# Mutating a minibinder against a probable thioesterase

The target is a probable thioesterase from Pseudomonadota: MARIKIELPDHFAFSTALPIYLSQINYGGHLDNALLLTLVSEARSRYFQSLGYTELDVEGLGIVLADAAVQYRSEAFHGETMVVDMAAEDFNRYGCDLIWRMCDQASGREVARGKSGIVFFDYGKRAIAEVPAAFRARFS

The starting design is an 84-residue minibinder: GIIFVNLSIIEQMDPEDAIEWFKSIFEIADSFPNADVYDLRKFVDDGQKELKKRGDKYTPKQKEELQNLIDKYKAKIKELEAAQ

Structure prediction before any mutation:
């Protein structure tokens, strides 16, 4: 499907709040772009936990990041709390896209949005695996 | 935007699925108004490596489809470099 920008789903069922700590601020006085992605990684971990899983064990399979894209919309600052919304979209044989949006909790200002393409991985076989049926069924 | 592709994962896919993955990445990359030429060159390199390593697993039509995607990336790079 042709896409011009990262499109968000109509609804995000998962949301988590992550404060910005001083150690995450670059010399220019705002949240470092690379460290912003560590907040997304934390949100992703919490997302799977909210479903009763971990990133190492979703119906016996792990999650591996196959691709990622980010669109930075505005800067974030120490003292702000980031609300990260996340949803699973666009399932394929081996995984799906985790679409996310990060906004400032107080103002609602969008800081960034992105997608993380995930693939299921069998650590015992050291190979990619098909999306577990039970996981896929949660989004039907 | 920041875009990367983990080629070691893509190489485990059947050619049809790998082609769809490269298509989706191109569409995302093409949607950014200020696409980074470095990122586009990485996608060209990844596509070329796929053809070199696993080209014999592709049908002639699938090879053509992947080559067409690679050529679209190359054309976009030329467009961006000419605008400087």
């Amino acid at each position: 499907m042709a896409r011009i920008k990262i499109e968000l789903p109509d609804h995000f069922a998962f949301s988590t709040a992550l404060p910005i700590y001083l150690s995450q601020i670059n010399y220019g006085g705002h949240l470092d772009n690379a460290l912003l992605l560590t907040l997304v990684s934390e949100a992703r971990s919490r997302y799977f936990q909210s479903l009763g899983y971990t990133e190492l064990d979703v119906e016996g399979l792990g999650i591996v990041l196959a691709d990622a894209a980010v669109q930075y919309r505005s800067e974030a600052f120490h003292g702000e709390t980031m609300v990260v919304d996340m949803a699973a979209e666009d399932f394929n044989r081996y995984g799906c896209d985790l679409i996310w949006r990060m906004c400032d909790q107080a103002s609602g200002r969008e800081v960034a949005r992105g997608k993380s393409g995930i693939v299921f991985f069998d650590y015992g076989k050291r190979a990619i695996a098909e999306v577990p049926a039970a996981f896929r069924a949660r989004f039907s | 935007g920041i875009i990367f592709v983990n080629l070691s994962i893509i190489e485990q896919m059947d050619p049809e699925d790998a082609i769809e993955w490269f298509k989706s990445i191109f569409e995302i990359a093409d949607s950014f108004p200020n696409a980074d030429v470095y990122d586009l060159r990485k996608f060209v390199d990844d596509g070329q490596k796929e053809l070199k390593k696993r080209g014999d697993k592709y049908t002639p039509k699938q090879k053509e489809e992947l080559q067409n995607l690679i050529d679209k990336y190359k054309a976009k790079i030329k467009e961006l470099e000419a605008a400087q």

The site centres on an exposed target strand. The binder's first strand pairs with it, making backbone hydrogen bonds to target A66, A68 and A69. Binder I9, on the first helix, rests against a hydrophobic patch of target V64, V119 and I128. The second helix lies across target D67 and K115, and the loop before it reaches target R93 and Y94.

All structures and binding effects described here are computed, and none is measured. Each mutant is made from the running best and compared with it.

Mutant 1. E27I and S31Q, both on the binder's second helix, give a large predicted loss. E27 has no steady contact with the target, while S31 sits against target I4 and hydrogen-bonds to its backbone. Glutamine may be too long for that spot, but the mutant has no reliable modelled position on the target, and either mutation could be responsible.

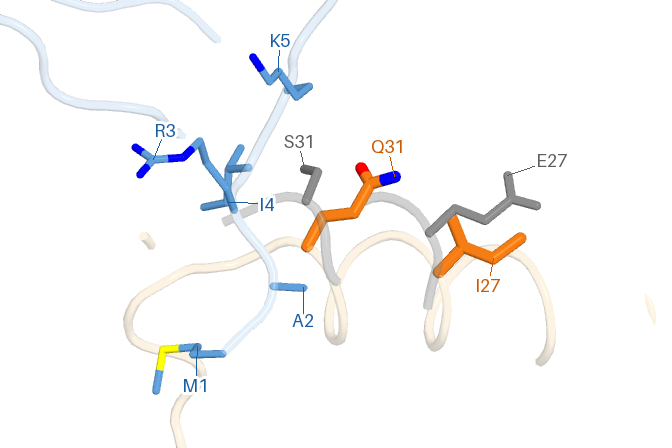
S31Q and E27I are shown with target residues M1 to K5, with old side chains in gray, new ones in orange and the target's residues in blue. Here and below, any dashes link polar atoms that lie close in one sampled model; the discussion ignores those that don't recur across predictions.

Mutant 2. W21V with S31M comes out far behind in the prediction. Binder W21, on the second helix, covers target A66, D67 and V119 and hydrogen-bonds to D67. Valine has much less reach and no side-chain donor, and methionine lacks the hydroxyl of S31. Both losses could matter, though the model cannot place this mutant with confidence.

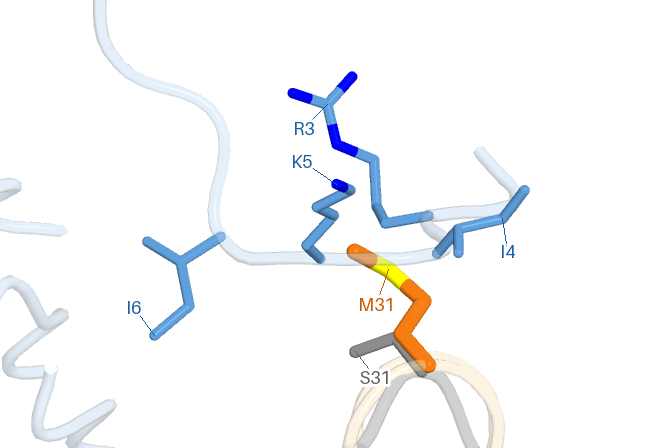
S31M is overlaid on the earlier design's pose beside target R3, I4, K5 and I6.

Mutant 3. W21K and I25N bring a predicted gain and become part of the running best. Both second-helix positions face target D67. K21 gives up tryptophan's contacts with target A66 and V119 but forms salt bridges with target D67 and D97, despite the like charge of target K115 nearby. N25 adds a hydrogen bond to D67, which isoleucine only touches. Polar partners probably suit this acidic spot, although the credit cannot be divided. Other contacts shift too: binder I28 now reaches target A69, and binder D17 loses its salt bridge to target R93.

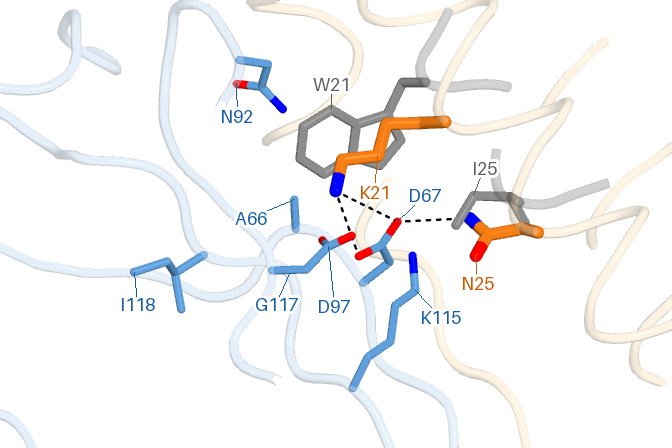
W21K and I25N are shown with target A66, D67, D97 and K115.

Mutant 4. For D14Q with D17H, the predicted effect is strongly negative. Binder D14, in the loop between the first two helices, forms a salt bridge with target R93, and binder D17 leans on target Y94. No dependable complex emerges for the mutant. Removing both negative charges near an arginine is a plausible cause.

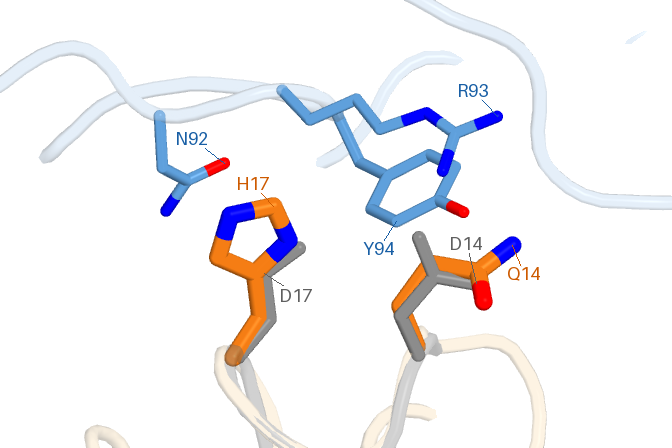
D14Q and D17H are overlaid on the earlier design's pose near target N92, R93 and Y94.

Mutant 5. With I3V and K21T, the design is much less likely to bind, by the model. I3, on the binder's strand, touches target A69, and valine shortens it by one carbon. Threonine is the bigger chemical change, since it cannot make lysine's salt bridges to target D67 and D97. The mutant's own contacts are too uncertain to read.

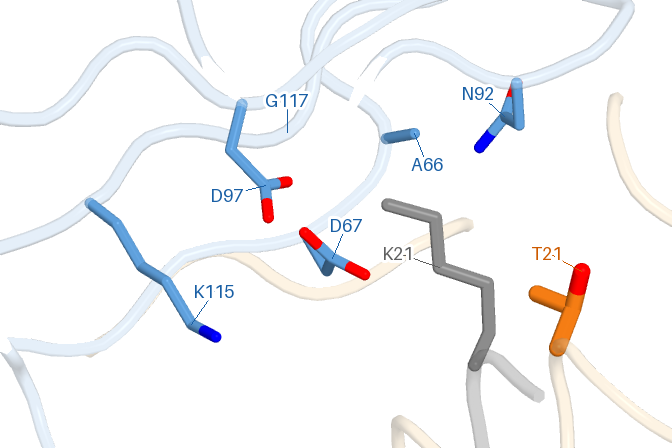
K21T is shown among target A66, D67, D97 and K115.

Mutant 6. K21T paired with P33D produces a large predicted loss. Binder P33, in the loop after the second helix, only grazes target A2, though its rigidity may shape that loop. Again the model finds no convincing placement. Two losses sharing K21T point toward the missing lysine, but neither tests it alone.

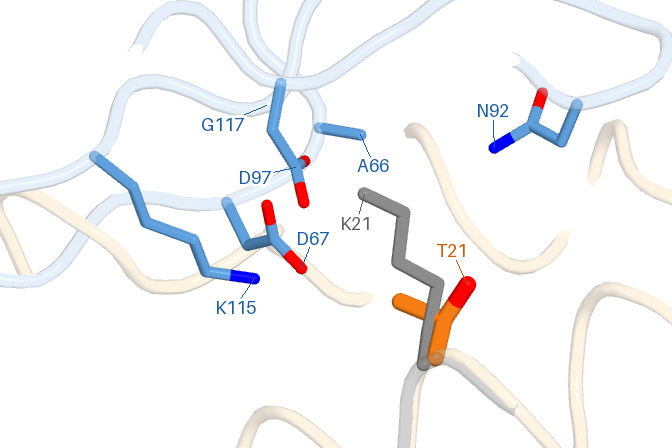
K21T is overlaid on the earlier design's pose with target A66, D67, D97 and K115.

Mutant 7. N6Y and Q12W fall far behind in the prediction. Binder N6 lies against target A66 and pairs with its backbone, while Q12, on the first helix, touches target I128 and hydrogen-bonds to its backbone. Bulky aromatic rings may fit poorly so close to the target's main chain, although there is no trustworthy structure to confirm it.

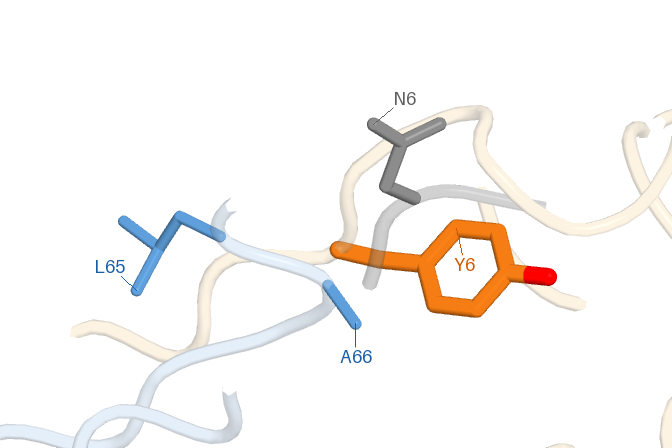
N6Y is shown beside target L65 and A66.

Mutant 8. I3V and F4M, neighbours on the binder's strand, come out ahead in the prediction and are carried forward. M4 keeps the backbone hydrogen bond to target A68, while phenylalanine's packing against target D67 and A68 drops away. V3 only brushes target A68 and A69. These lighter contacts do not explain the gain. Valine is at least tolerated at position 3 here, which adds to the suspicion of K21T in mutant 5.

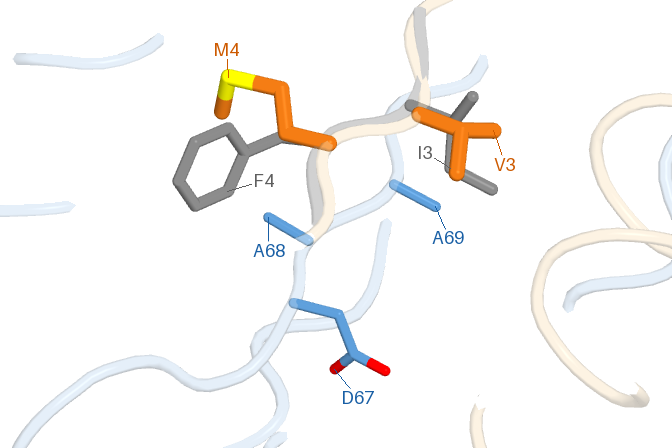
F4M and I3V are shown along target D67, A68 and A69.

Mutant 9. The predicted effect of D14P with N34D is positive, and both join the running best. At binder position 14, a salt bridge to target R93 and a hydrogen bond to target Y94 give way to proline resting against Y94. Proline often packs well with aromatic rings and may also steady this loop. Binder position 34, in another loop, has no steady target contact before or after, but an indirect contribution remains possible. Binder K21 loses its bridge to target D97, so that link appears dispensable.

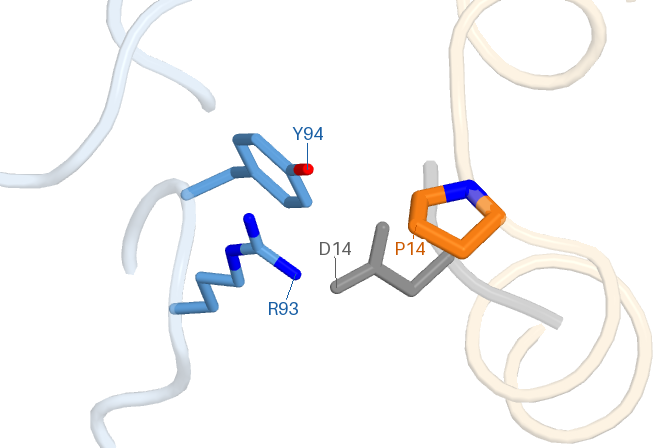
D14P is shown next to target R93 and Y94.

Mutant 10. V5I and K21W lead to a large predicted loss. The restored tryptophan covers target A66, D67 and V119 and hydrogen-bonds to D67, but the salt bridge is gone. On the binder's strand, V5 sits against target D67, whereas I5 only skims it and target A66. The result suggests that pairing the charge of D67 matters more than covering extra surface, though V5I may share the blame.

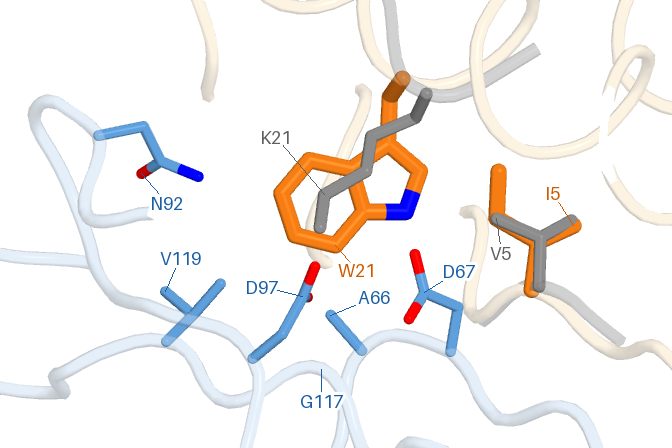
K21W and V5I are shown with target A66, D67, D97 and V119.

Mutant 11. Q12S with F32Q makes the design far less likely to bind, by the model, which cannot settle on a complex. Serine may be too short to reach the backbone of target I128 as Q12 does. At the other end of the interface, binder loop residue F32 lies against target V70 and Q71, and glutamine would offer them much less hydrophobic surface.

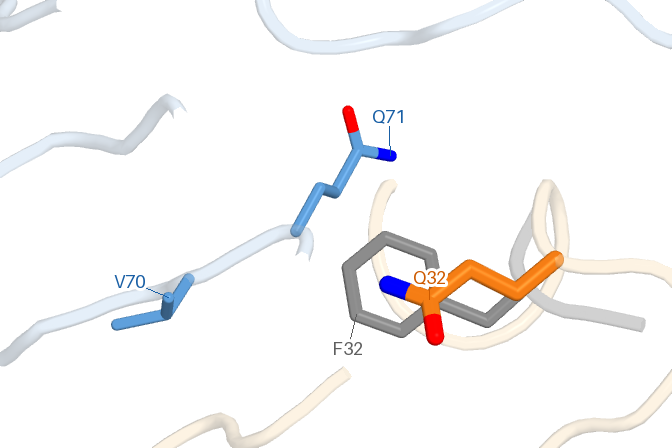
F32Q is shown beside target V70 and Q71.

Mutant 12. F43V and E64K leave the prediction about level, and the running best stays as it is. The positions lie on the binder's third and fourth helices, and neither holds a steady target contact in either form, which fits the lack of change. Elsewhere, binder S24 gains a hydrogen bond to target K115, while binder M4 and F32 lose some packing.

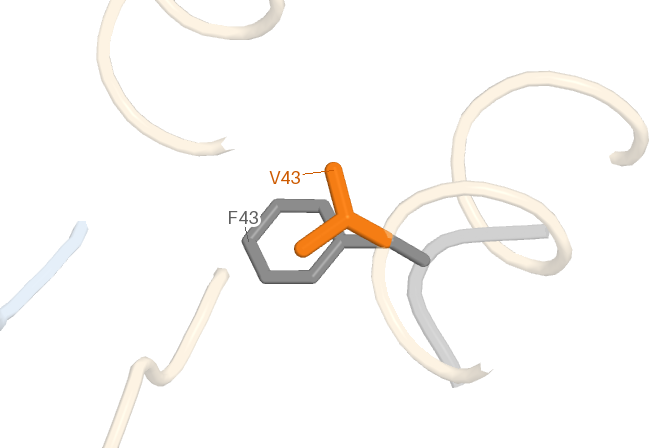
F43V is shown with no target residue close enough to draw.

Mutant 13. A large predicted loss follows from N6I with I9L. In the running best, binder N6 hydrogen-bonds to the backbone of target L65, which an isoleucine side chain cannot do. Binder I9 nestles among target V64, A66, V119 and I128. Leucine is similarly hydrophobic but branches differently, so it may fit less well. With no reliable placement, both explanations remain open.

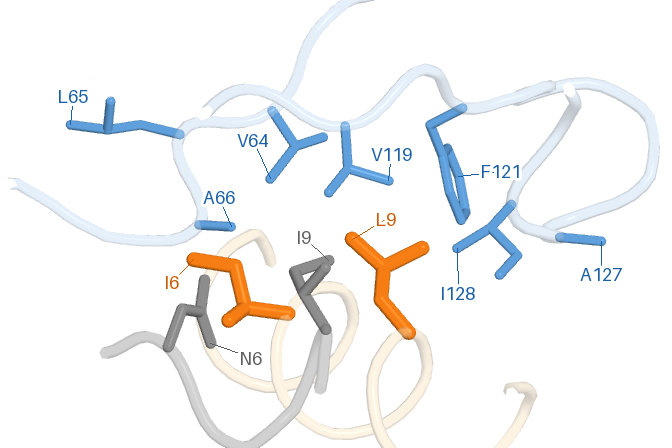
I9L and N6I are shown with target V64, L65, A66, V119 and I128.

Mutant 14. I2V and K21I come out far behind in the prediction. Binder I2 pairs with the backbone of target V70 and touches target Y72, which the shorter valine might miss. Isoleucine at 21 would leave target D67 without its salt-bridge partner. The mutant's position is uncertain, but the outcome agrees with the earlier replacements of K21.

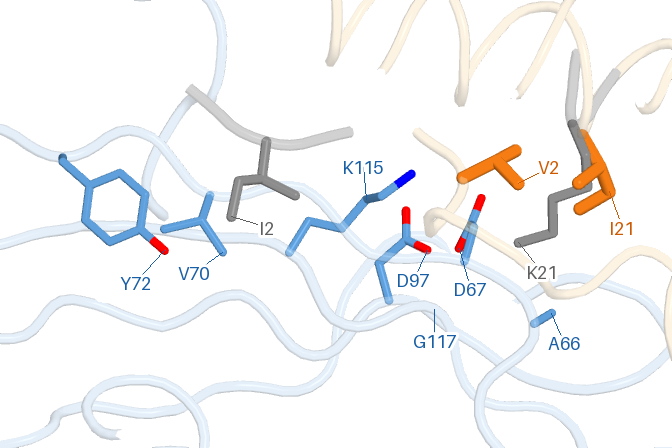
I2V and K21I are overlaid on the earlier design's pose with target D67, V70, Y72 and D97.

Mutant 15. For Q12V with N25R, the predicted effect is strongly negative. Valine cannot reproduce the hydrogen bond from Q12 to target I128. Arginine might seem a good partner for target D67, but it is much longer than the asparagine that already bonds there, and it adds positive charge near binder K21 and target K115. These are inferences, as the model offers no firm structure.

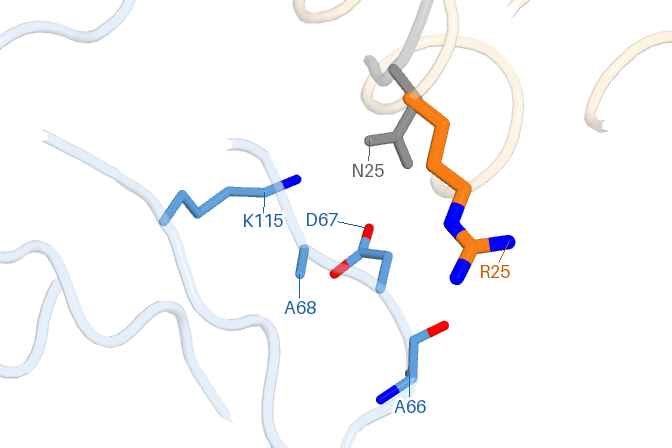
N25R is overlaid on the earlier design's pose near target A66, D67, A68 and K115.

Mutant 16. V3I with D17L gives a predicted loss. Binder position 3 makes only glancing contact with target A68 and A69 either way, and L17 meets target Y94 more fully than aspartate does. Binder K21 regains its bridge to target D97, while binder M4 and N25 lose packing against target A68 and D67, respectively. This mix of changes gives no clear cause.

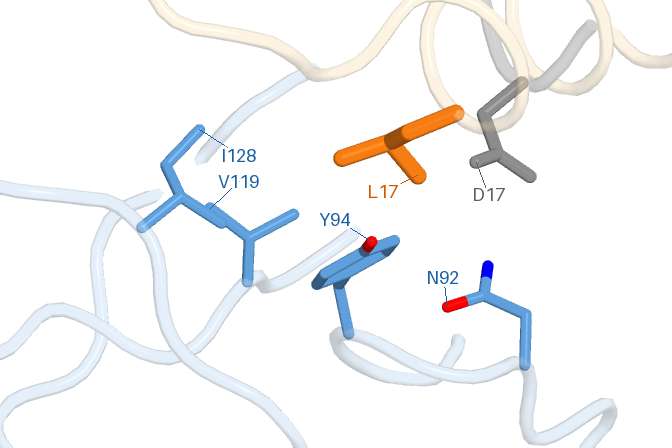
D17L is shown with target N92, Y94, V119 and I128.

Mutant 17. I2V and S31P leave the design much less likely to bind, by the model. V2 keeps the backbone hydrogen bond to target V70 but loses contact with target Y72. Binder position 31 shifts from target K5 to target I4, and proline, lacking a backbone NH, may distort the end of the second helix. Either change could outweigh the contacts gained from binder D17 to target Y94 and from binder K21 to target D97.

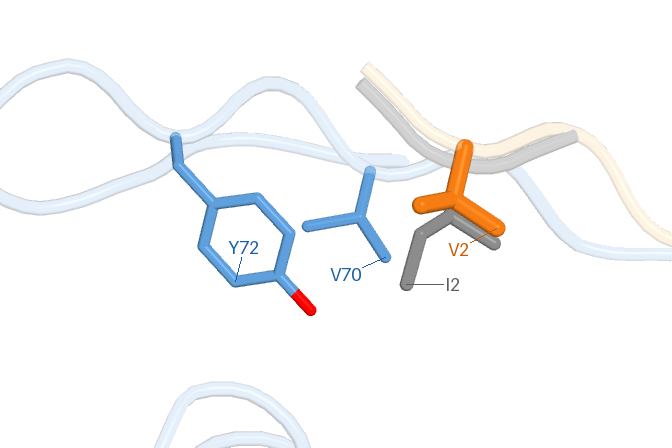
I2V is shown beside target V70 and Y72.

The best design overall is mutant 9, which carries I3V, F4M, D14P, W21K, I25N and N34D and comes out far ahead of the start in the prediction: GIVMVNLSIIEQMPPEDAIEKFKSNFEIADSFPDADVYDLRKFVDDGQKELKKRGDKYTPKQKEELQNLIDKYKAKIKELEAAQ

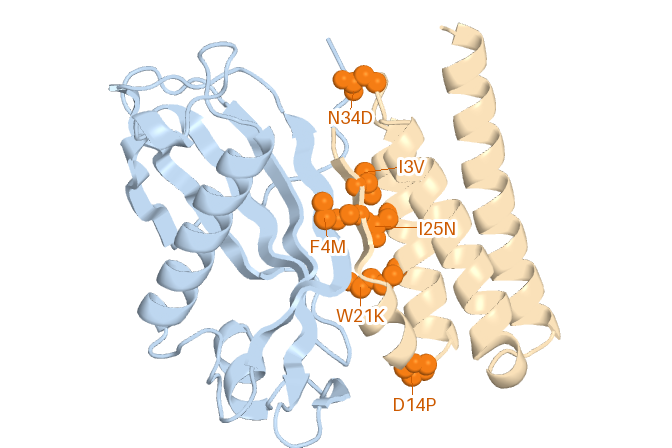
The final complex is shown with the target in pale blue, the binder in pale orange and the side chains that differ from the start as orange spheres.

For this target, the predictions favor a binder that pairs with the exposed strand and surrounds target D67 with polar partners. In the confidently modelled final complex, binder I2, M4 and N6 make backbone hydrogen bonds with target V70, A68 and A66, respectively. Lysine at binder position 21 supplies a salt bridge to D67, asparagine at 25 adds a hydrogen bond, and valine at 5 sits alongside. A second bridge from the lysine to target D97 appears unnecessary.

Around that centre, the favored design uses nonpolar side chains: I9 in the patch of target V64, V119 and I128, P14 against target Y94, I28 among target K5, I6, A69 and K115, and F32 on target V70 and Q71. It keeps amides at binder positions 6 and 12 to bond with the target's backbone, and a small serine at 31.

Because the mutations come in pairs, each individual preference is an inference. The most consistent warning in the predictions is against trading binder K21 for an uncharged residue. Every mutant that replaces binder I2, N6, Q12 or S31 also falls far behind, so the predictions favor keeping those side chains, especially over swapping a hydrogen-bonding group for extra hydrophobic surface.